Biochemist: The target is a DUF3828 domain-containing protein from Lewinellaceae.

Target: MRSIVYFFLLGAFAAVYACSSEAETPEQFVDRLIPILQEKNEDLLFETFVSKQELRDLLELVVPPDLPAHQLDTRVEELWKAALEDKGNMMRRFLRAGVSDWNLATVDSISKRQAPQTAYDGTPLKSEELELADITIHFTYQGEKKTMTINCLQIHQGPWKMANYPEMEEAD

Starting minibinder: MEEDIKEVKEILEKERKKLGWNIAVLIIQSIVILYLELQNRENYKGDGPKFKSKEDLLEYYNKLMKKYKEEYEKNK

Predicted starting complex, target first:
């Protein structure tokens, strides 16, 4: 099957792929996250956390290089089971510290701070393969200034993923 | 040695449940567990750390956790 429309769609796909090859910014991550919290969409929230494959990719960067693949796979399965068992509690972590409805929140600013990361021997990992960072959302909730800080990671300059539950604080 | 491995895994799992979902903690614990299991194999030839006892292994784990916590606190 050949048509001008088919070639145009391929060209559009390539342009979108080329744009998406740039690393997702913290602002783009928050733009994805806030609607999920507003809608209380537990399934989409779970997908903003590290995936099973991303967990495997992360462990490959930091475990002994002579480790048999099946031992790594077994450990990944164990960790993923734990993640699935905790899925039902994730949304509650974002509905705390006086915040019960993200539709009442206005994002004021977003900041990123490099978090510590090392290989198994203490060597710092290159950011292009892995970046760990605290992403801080400064927001106003019903007239009060608050912050939410999430430890996040980005593997191979892909989408930002949450690696921990949020820490929510009152701003001064 | 196999009893030490199981005991260490139980200690680490208890700490994981107390700390919650934290990828850095999960990575550190996985490093420790996987090195312990690899070292216990008869044909292990790697040049990673070698542990003589449960206490050596827990000391290594605590060293990694301390380094993580100190670097995290510096970044606030």
């Amino acid at each position: 099957m050949r048509s001008i429309v088919y070639f145009f769609l391929l060209g559009a796909f390539a342009a979108v792929y080329a744009c998406s090859s740039e690393a997702e910014t913290p602002e783009q991550f928050v733009d994805r996250l806030i609607p999920i919290l507003q809608e209380k969409n537990e399934d989409l929230l779970f997908e903003t956390f590290v995936s099973k494959q991303e967990l495997r990719d992360l462990l490959e960067l930091v475990v002994p290089p002579d480790l048999p693949a099946h031992q790594l796979d077994t450990r990944v399965e164990e960790l993923w089971k734990a993640a699935l068992e905790d899925k039902g509690n994730m949304m509650r972590r974002f509905l705390r510290a006086g915040v019960s409805d993200w539709n009442l929140a206005t994002v004021d600013s977003i900041s990123k701070r490099q978090a510590p990361q090392t290989a198994y021997d203490g060597t710092p990992l290159k950011s292009e393969e892995l970046e760990l960072a605290d992403i801080t959302i400064h927001f106003t909730y019903q007239g009060e200034k608050k912050t939410m800080t999430i430890n996040c990671l980005q593997i191979h300059q892909g989408p930002w993923k949450m690696a921990n539950y949020p820490e929510m604080e009152e701003a001064d | 040695m196999e009893e030490d491995i199981k005991e260490v895994k139980e200690i680490l799992e208890k700490e994981r449940k107390k700390l919650g979902w934290n990828i850095a903690v999960l990575i550190i614990q996985s490093i420790v567990i996987l090195y312990l299991e690899l070292q216990n194999r008869e044909n292990y030839k790697g040049d990673g750390p070698k542990f003589k006892s449960k206490e050596d292994l827990l000391e290594y784990y605590n060293k990694l956790m301390k380094k993580y916590k100190e670097e995290y606190e510096k970044n606030k």

How does the binder sit?

Structural biologist: Its second helix lays Ile23, Leu26, Ile27, Ile31 and Leu34 against a largely hydrophobic target surface that includes Val50, Leu58, Leu59, Val62 and Leu79. The preceding loop and third helix also make contact. All structures and effects on binding here are presumably reasonable computed guesses, not measurements. The starting design is our initial reference.

Biochemist: The binder's Ser30, in helix two, touches target Leu59 and hydrogen-bonds to target Arg75. Does Ser30Leu bind more or less avidly?

Structural biologist: Less avidly, by prediction, with no reliable pose. Leucine cannot make that hydrogen bond and may crowd the site.

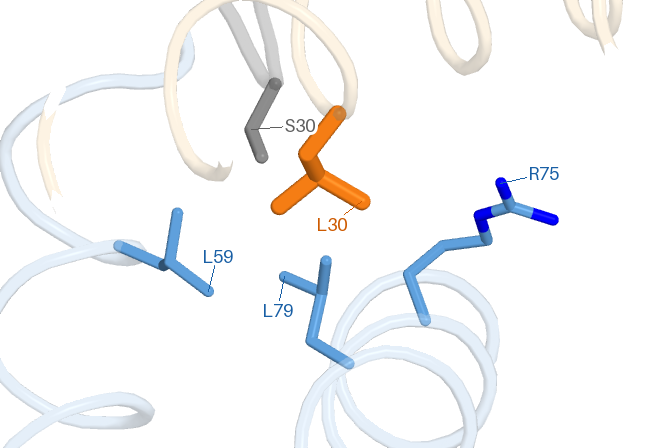
Ser30Leu near target Leu59, Arg75 and Leu79, with the old side chain gray, the new one orange and target residues blue. In every panel, a dashed line is a polar contact in that particular model; the discussion ignores those that don't recur across predictions.

Biochemist: Loop residue Trp21 rests on target Phe49, Ala83 and Tyr165; Ile23 touches target Val50 and pairs backbones with Ala163. Does Trp21Ile with Ile23Trp undermine the reference?

Structural biologist: Yes, predicted binding weakens and placement becomes uncertain. Lost aromatic packing at 21 or excess bulk at 23 could be responsible.

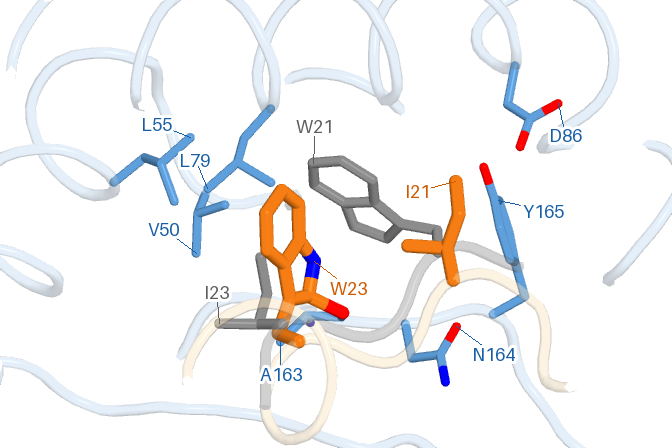
Trp21Ile and Ile23Trp near target Val50, Ala163 and Tyr165.

Biochemist: Characterise Ser30Ala, which removes the hydroxyl facing target Arg75.

Structural biologist: Unfavourable: modelled binding suffers, without a convincing pose. Alanine adds no bulk, so the hydrogen bond itself probably matters.

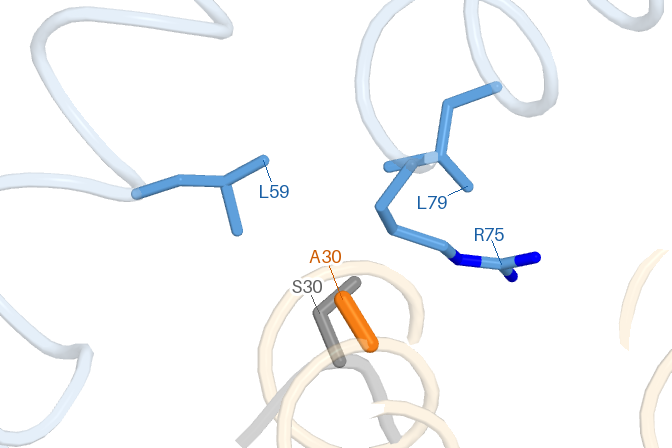
Ser30Ala near target Leu59, Arg75 and Leu79.

Biochemist: Arg16, in helix one, grazes target Ala82; Tyr35, in helix two, rests on target Pro64. Is Arg16Tyr with Tyr35Phe deleterious?

Structural biologist: Yes, it is predicted to be, and the docking is unresolved. The old contacts don't explain why.

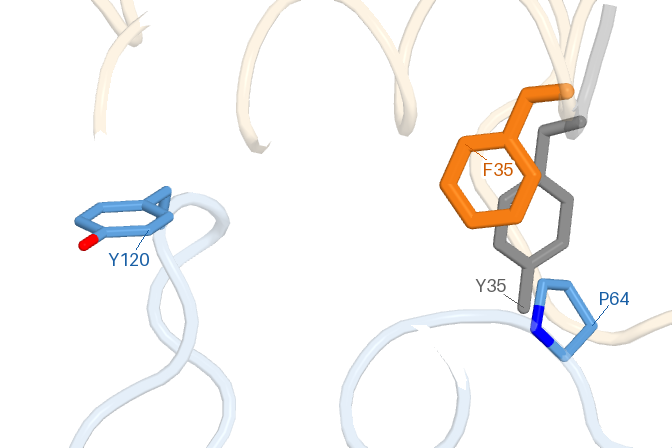
Tyr35Phe near target Pro64 and Tyr120.

Biochemist: Ser30His replaces the partner of target Arg75, and Leu38Lys a contact with target Pro64. Together they would impair recognition. True?

Structural biologist: True in the prediction, which finds no dependable arrangement. Histidine may be too large, or lysine may suit the nonpolar proline poorly.

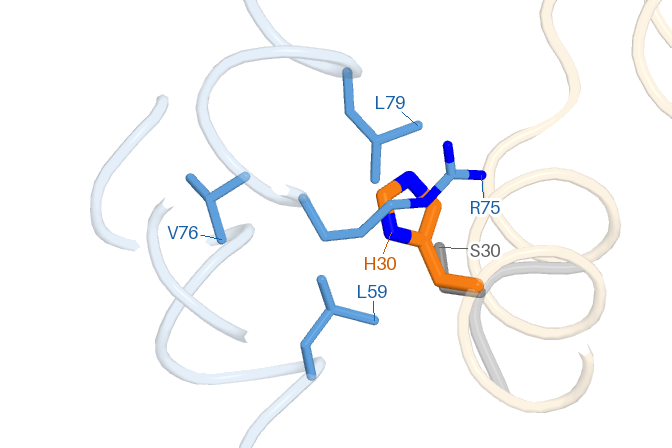
Ser30His, laid onto the earlier design's pose, near target Leu59, Arg75, Val76 and Leu79.

Biochemist: Ile31 touches target Val62 and Tyr120; loop residue Tyr44 brushes target Asp66. Does Ile31Leu with Tyr44Ile improve binding?

Structural biologist: No, predicted binding is on a par. Leu31 meets target Val62 and Val63, while Ile44 makes no lasting contact. One hydrophobic contact seems to replace another, and the reference stays.

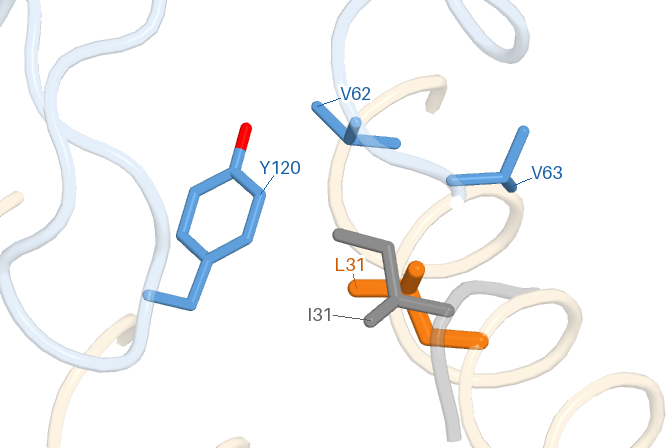
Ile31Leu near target Val62, Val63 and Tyr120.

Biochemist: Loop residue Asn22 lies against target Asn164, and Ser30 bonds to target Arg75. Is Asn22His with Ser30Val more or less avid?

Structural biologist: Less avid, as computed, with no trustworthy pose. The missing hydroxyl could suffice, though His22 may contribute.

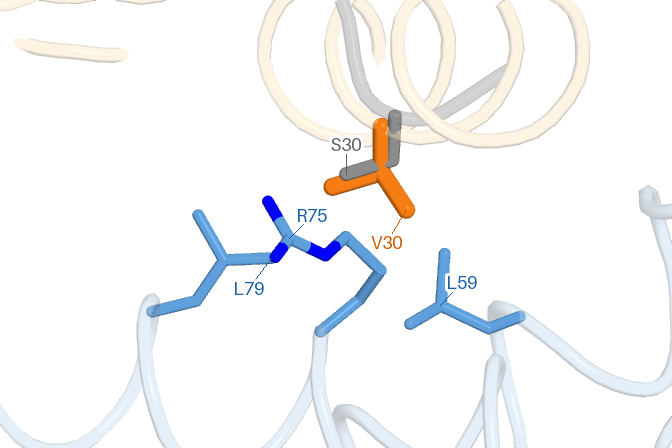
Ser30Val near target Leu59, Arg75 and Leu79.

Biochemist: Asn22 adjoins target Asn164, and the terminal Lys76 skims target Arg113. Does Asn22Asp with Lys76Leu undermine binding?

Structural biologist: No, it is expected to keep pace. Asp22 only grazes target Ala163 and Asn164, Leu76 settles against target Arg113, and helix two exchanges some contacts. Gains and losses may cancel; neither edit is kept.

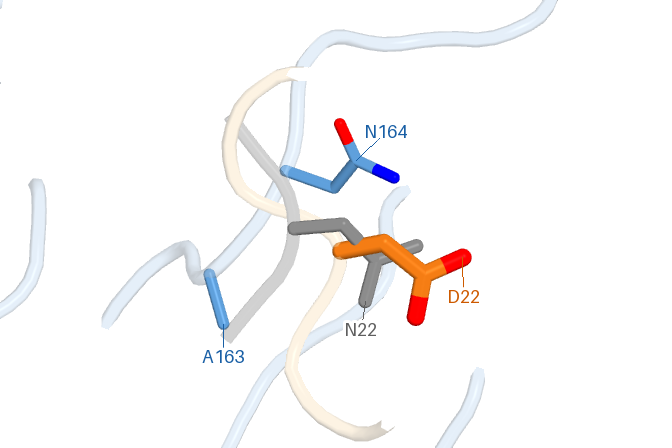
Asn22Asp near target Ala163 and Asn164.

Biochemist: Characterise Arg16Gly, beside target Ala82, combined with Ser30Ala, facing target Arg75.

Structural biologist: Unfavourable for predicted binding, with the placement in doubt. Ser30Ala already does that alone, so we learn little about glycine.

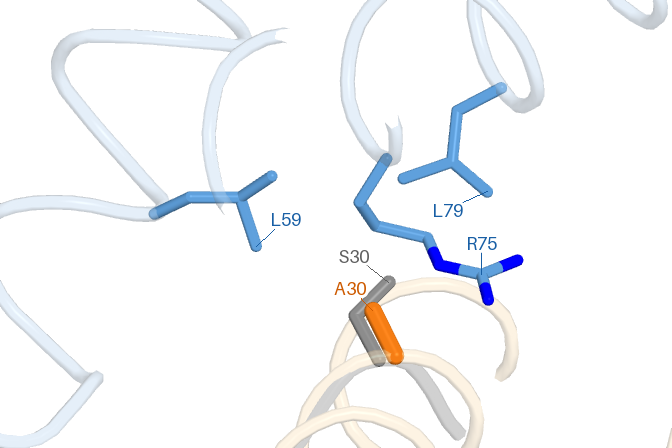
Ser30Ala beside target Leu59, Arg75 and Leu79.

Biochemist: Trp21 covers target Phe49, Ala83 and Tyr165, while Ile23 meets target Val50 and Ala163. Is Trp21Phe with Ile23Val deleterious?

Structural biologist: No, it is predicted to be advantageous, and becomes the reference. Phe21 keeps those partners and adds target Asp86, Met90 and Ala163, with a backbone hydrogen bond to Asp86. Val23 retains its contacts and gains target Leu55 and Tyr120. Smaller side chains may seat more snugly, but neither edit earns credit alone.

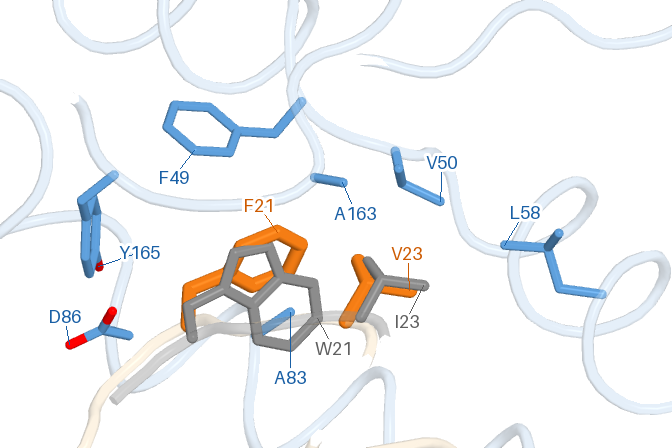
Trp21Phe and Ile23Val near target Phe49, Val50, Ala83, Asp86, Ala163 and Tyr165.

Biochemist: Ala24 touches target Tyr120; Lys67, in helix three, brushes target Gly122. Ala24Val with Lys67His would impair recognition. True?

Structural biologist: Not true; modelled recognition stays steady. The binder's Val24 and Ile27 lose target Tyr120, while His67 skims it, Thr118 and Ala119. That loop apparently tolerates some rearrangement. The reference is unchanged.

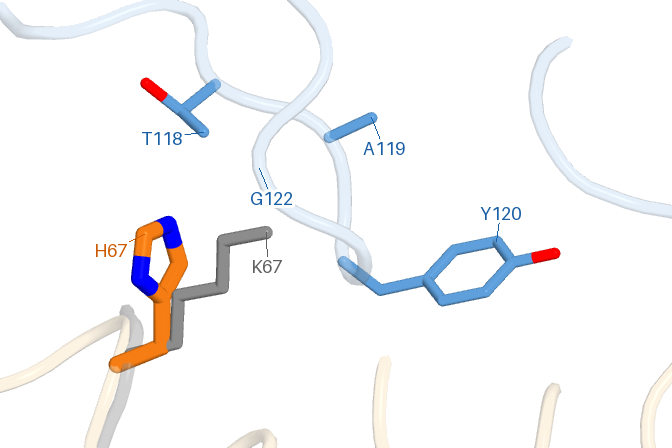
Lys67His near target Thr118, Ala119, Tyr120 and Gly122.

Biochemist: Ile31 now touches target Val62 and Asp121; Glu37, further along its helix, grazes target Gln71. Does Ile31Arg with Glu37Leu improve binding?

Structural biologist: No, predicted binding declines sharply, and no clear pose emerges. Arginine's broad tip may fit badly, or losing the glutamate may hurt; the pair cannot separate these.

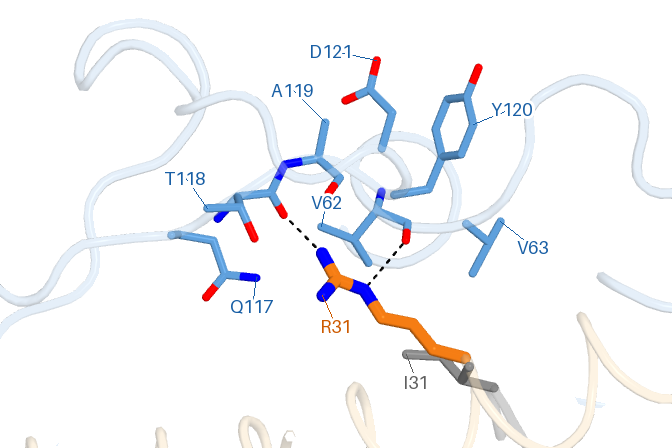
Ile31Arg near target Val62, Tyr120 and Asp121.

Biochemist: Phe21 sits among target Phe49, Met90 and Tyr165, and Tyr35 on target Pro64. More or less avid with Phe21Val and Tyr35Phe?

Structural biologist: Far less avid in the model, which cannot place it reliably. Valine probably underfills the aromatic site, as isoleucine may, but Tyr35Phe also appears in an earlier losing pair.

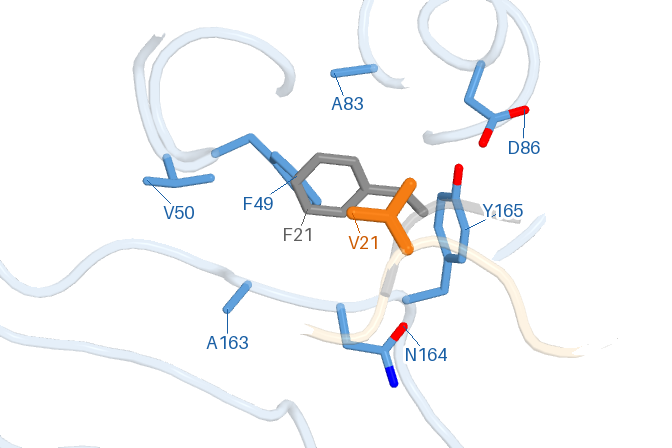
Phe21Val near target Phe49, Val50, Ala83 and Tyr165.

Biochemist: Asn22Tyr alters the contact with target Asn164, and Ser30Gln those with target Leu59 and Arg75. Do they undermine the reference?

Structural biologist: Yes, severely by prediction, leaving the docking uncertain. Glutamine can hydrogen-bond but may be too long here; Tyr22 could also interfere.

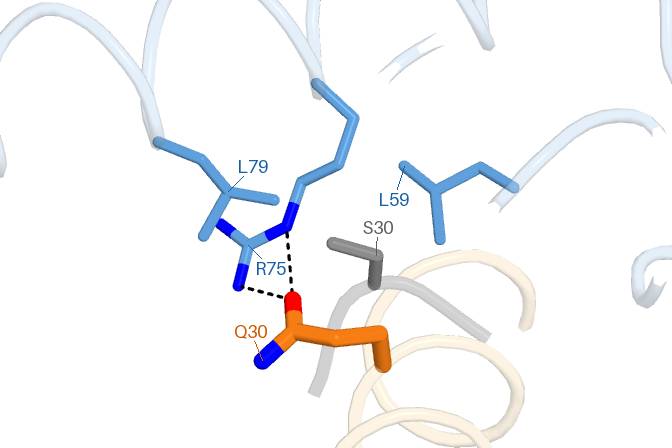
Ser30Gln near target Leu59, Arg75 and Leu79.

Biochemist: Characterise Ile31Lys alone, where isoleucine touches target Val62 and Asp121.

Structural biologist: Favourable: computed binding improves, making this the reference. Lys31 keeps both contacts and forms a salt bridge with Asp121, while the binder's Ile27 gains target Val62. Lysine's slender chain probably preserves the packing while delivering a charge. The arginine candidate, with its different shape and extra edit, shows no such benefit.

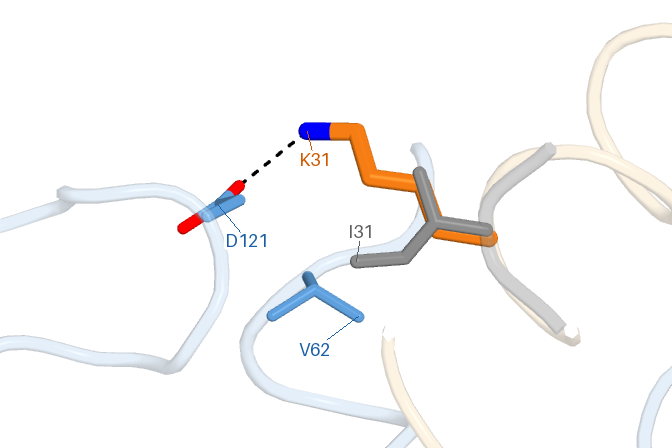
Ile31Lys near target Val62 and Asp121.

Biochemist: Leu36, in helix two, has no persistent target contact; Tyr72, in helix three, now hydrogen-bonds to target Asp134. Is Leu36Ala with Tyr72Arg deleterious?

Structural biologist: No, the prediction is advantageous, and both are kept. Arg72 forms a salt bridge with Asp134 and touches target Asn151, while Ala36 stays off the interface. The binder's Lys17 and Lys18 also gain backbone hydrogen bonds to target Arg93. Charge pairing is a plausible cause, though Leu36Ala may help indirectly.

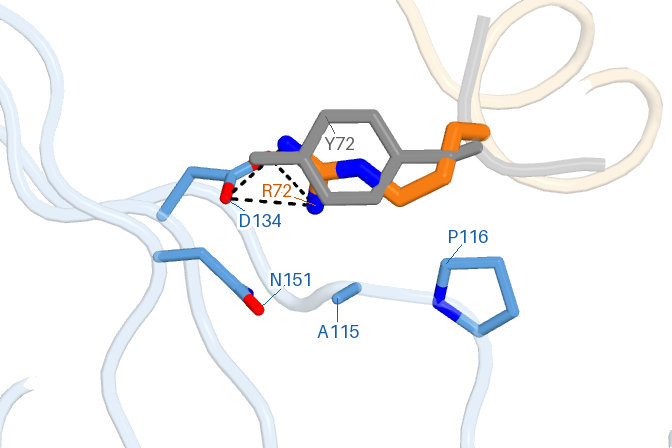
Tyr72Arg near target Ala115, Pro116, Asp134 and Asn151.

Biochemist: Which design is best overall?

Structural biologist: That candidate, carrying Trp21Phe, Ile23Val, Ile31Lys, Leu36Ala and Tyr72Arg. It is predicted to bind far better than the start, with a confidently modelled interface.

Final design: MEEDIKEVKEILEKERKKLGFNVAVLIIQSKVILYAELQNRENYKGDGPKFKSKEDLLEYYNKLMKKYKEEREKNK

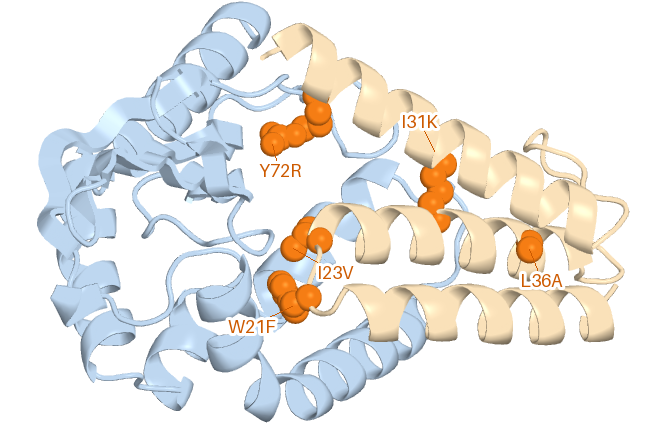
The final complex, target pale blue and binder pale orange, with side chains that differ from the start as orange spheres.

Biochemist: What does this target want from a binder?

Structural biologist: The predictions favour an aromatic residue at binder position 21, best seen as phenylalanine against target Phe49, Met90 and Tyr165, alongside a compact Val23 pairing backbones with target Ala163. The binder's Leu26, Ile27, Leu34, Tyr35 and Leu38 supply nonpolar packing along helix two. Position 30 wants serine, small and able to hydrogen-bond to target Arg75. Lysine at 31 suits target Asp121, and arginine at 72 appears to suit target Asp134.

The predictions argue most clearly against replacing Ser30. More tentatively, since these edits come only in pairs, they disfavour aliphatic residues at 21, tryptophan at 23, arginine at 31 and phenylalanine at 35.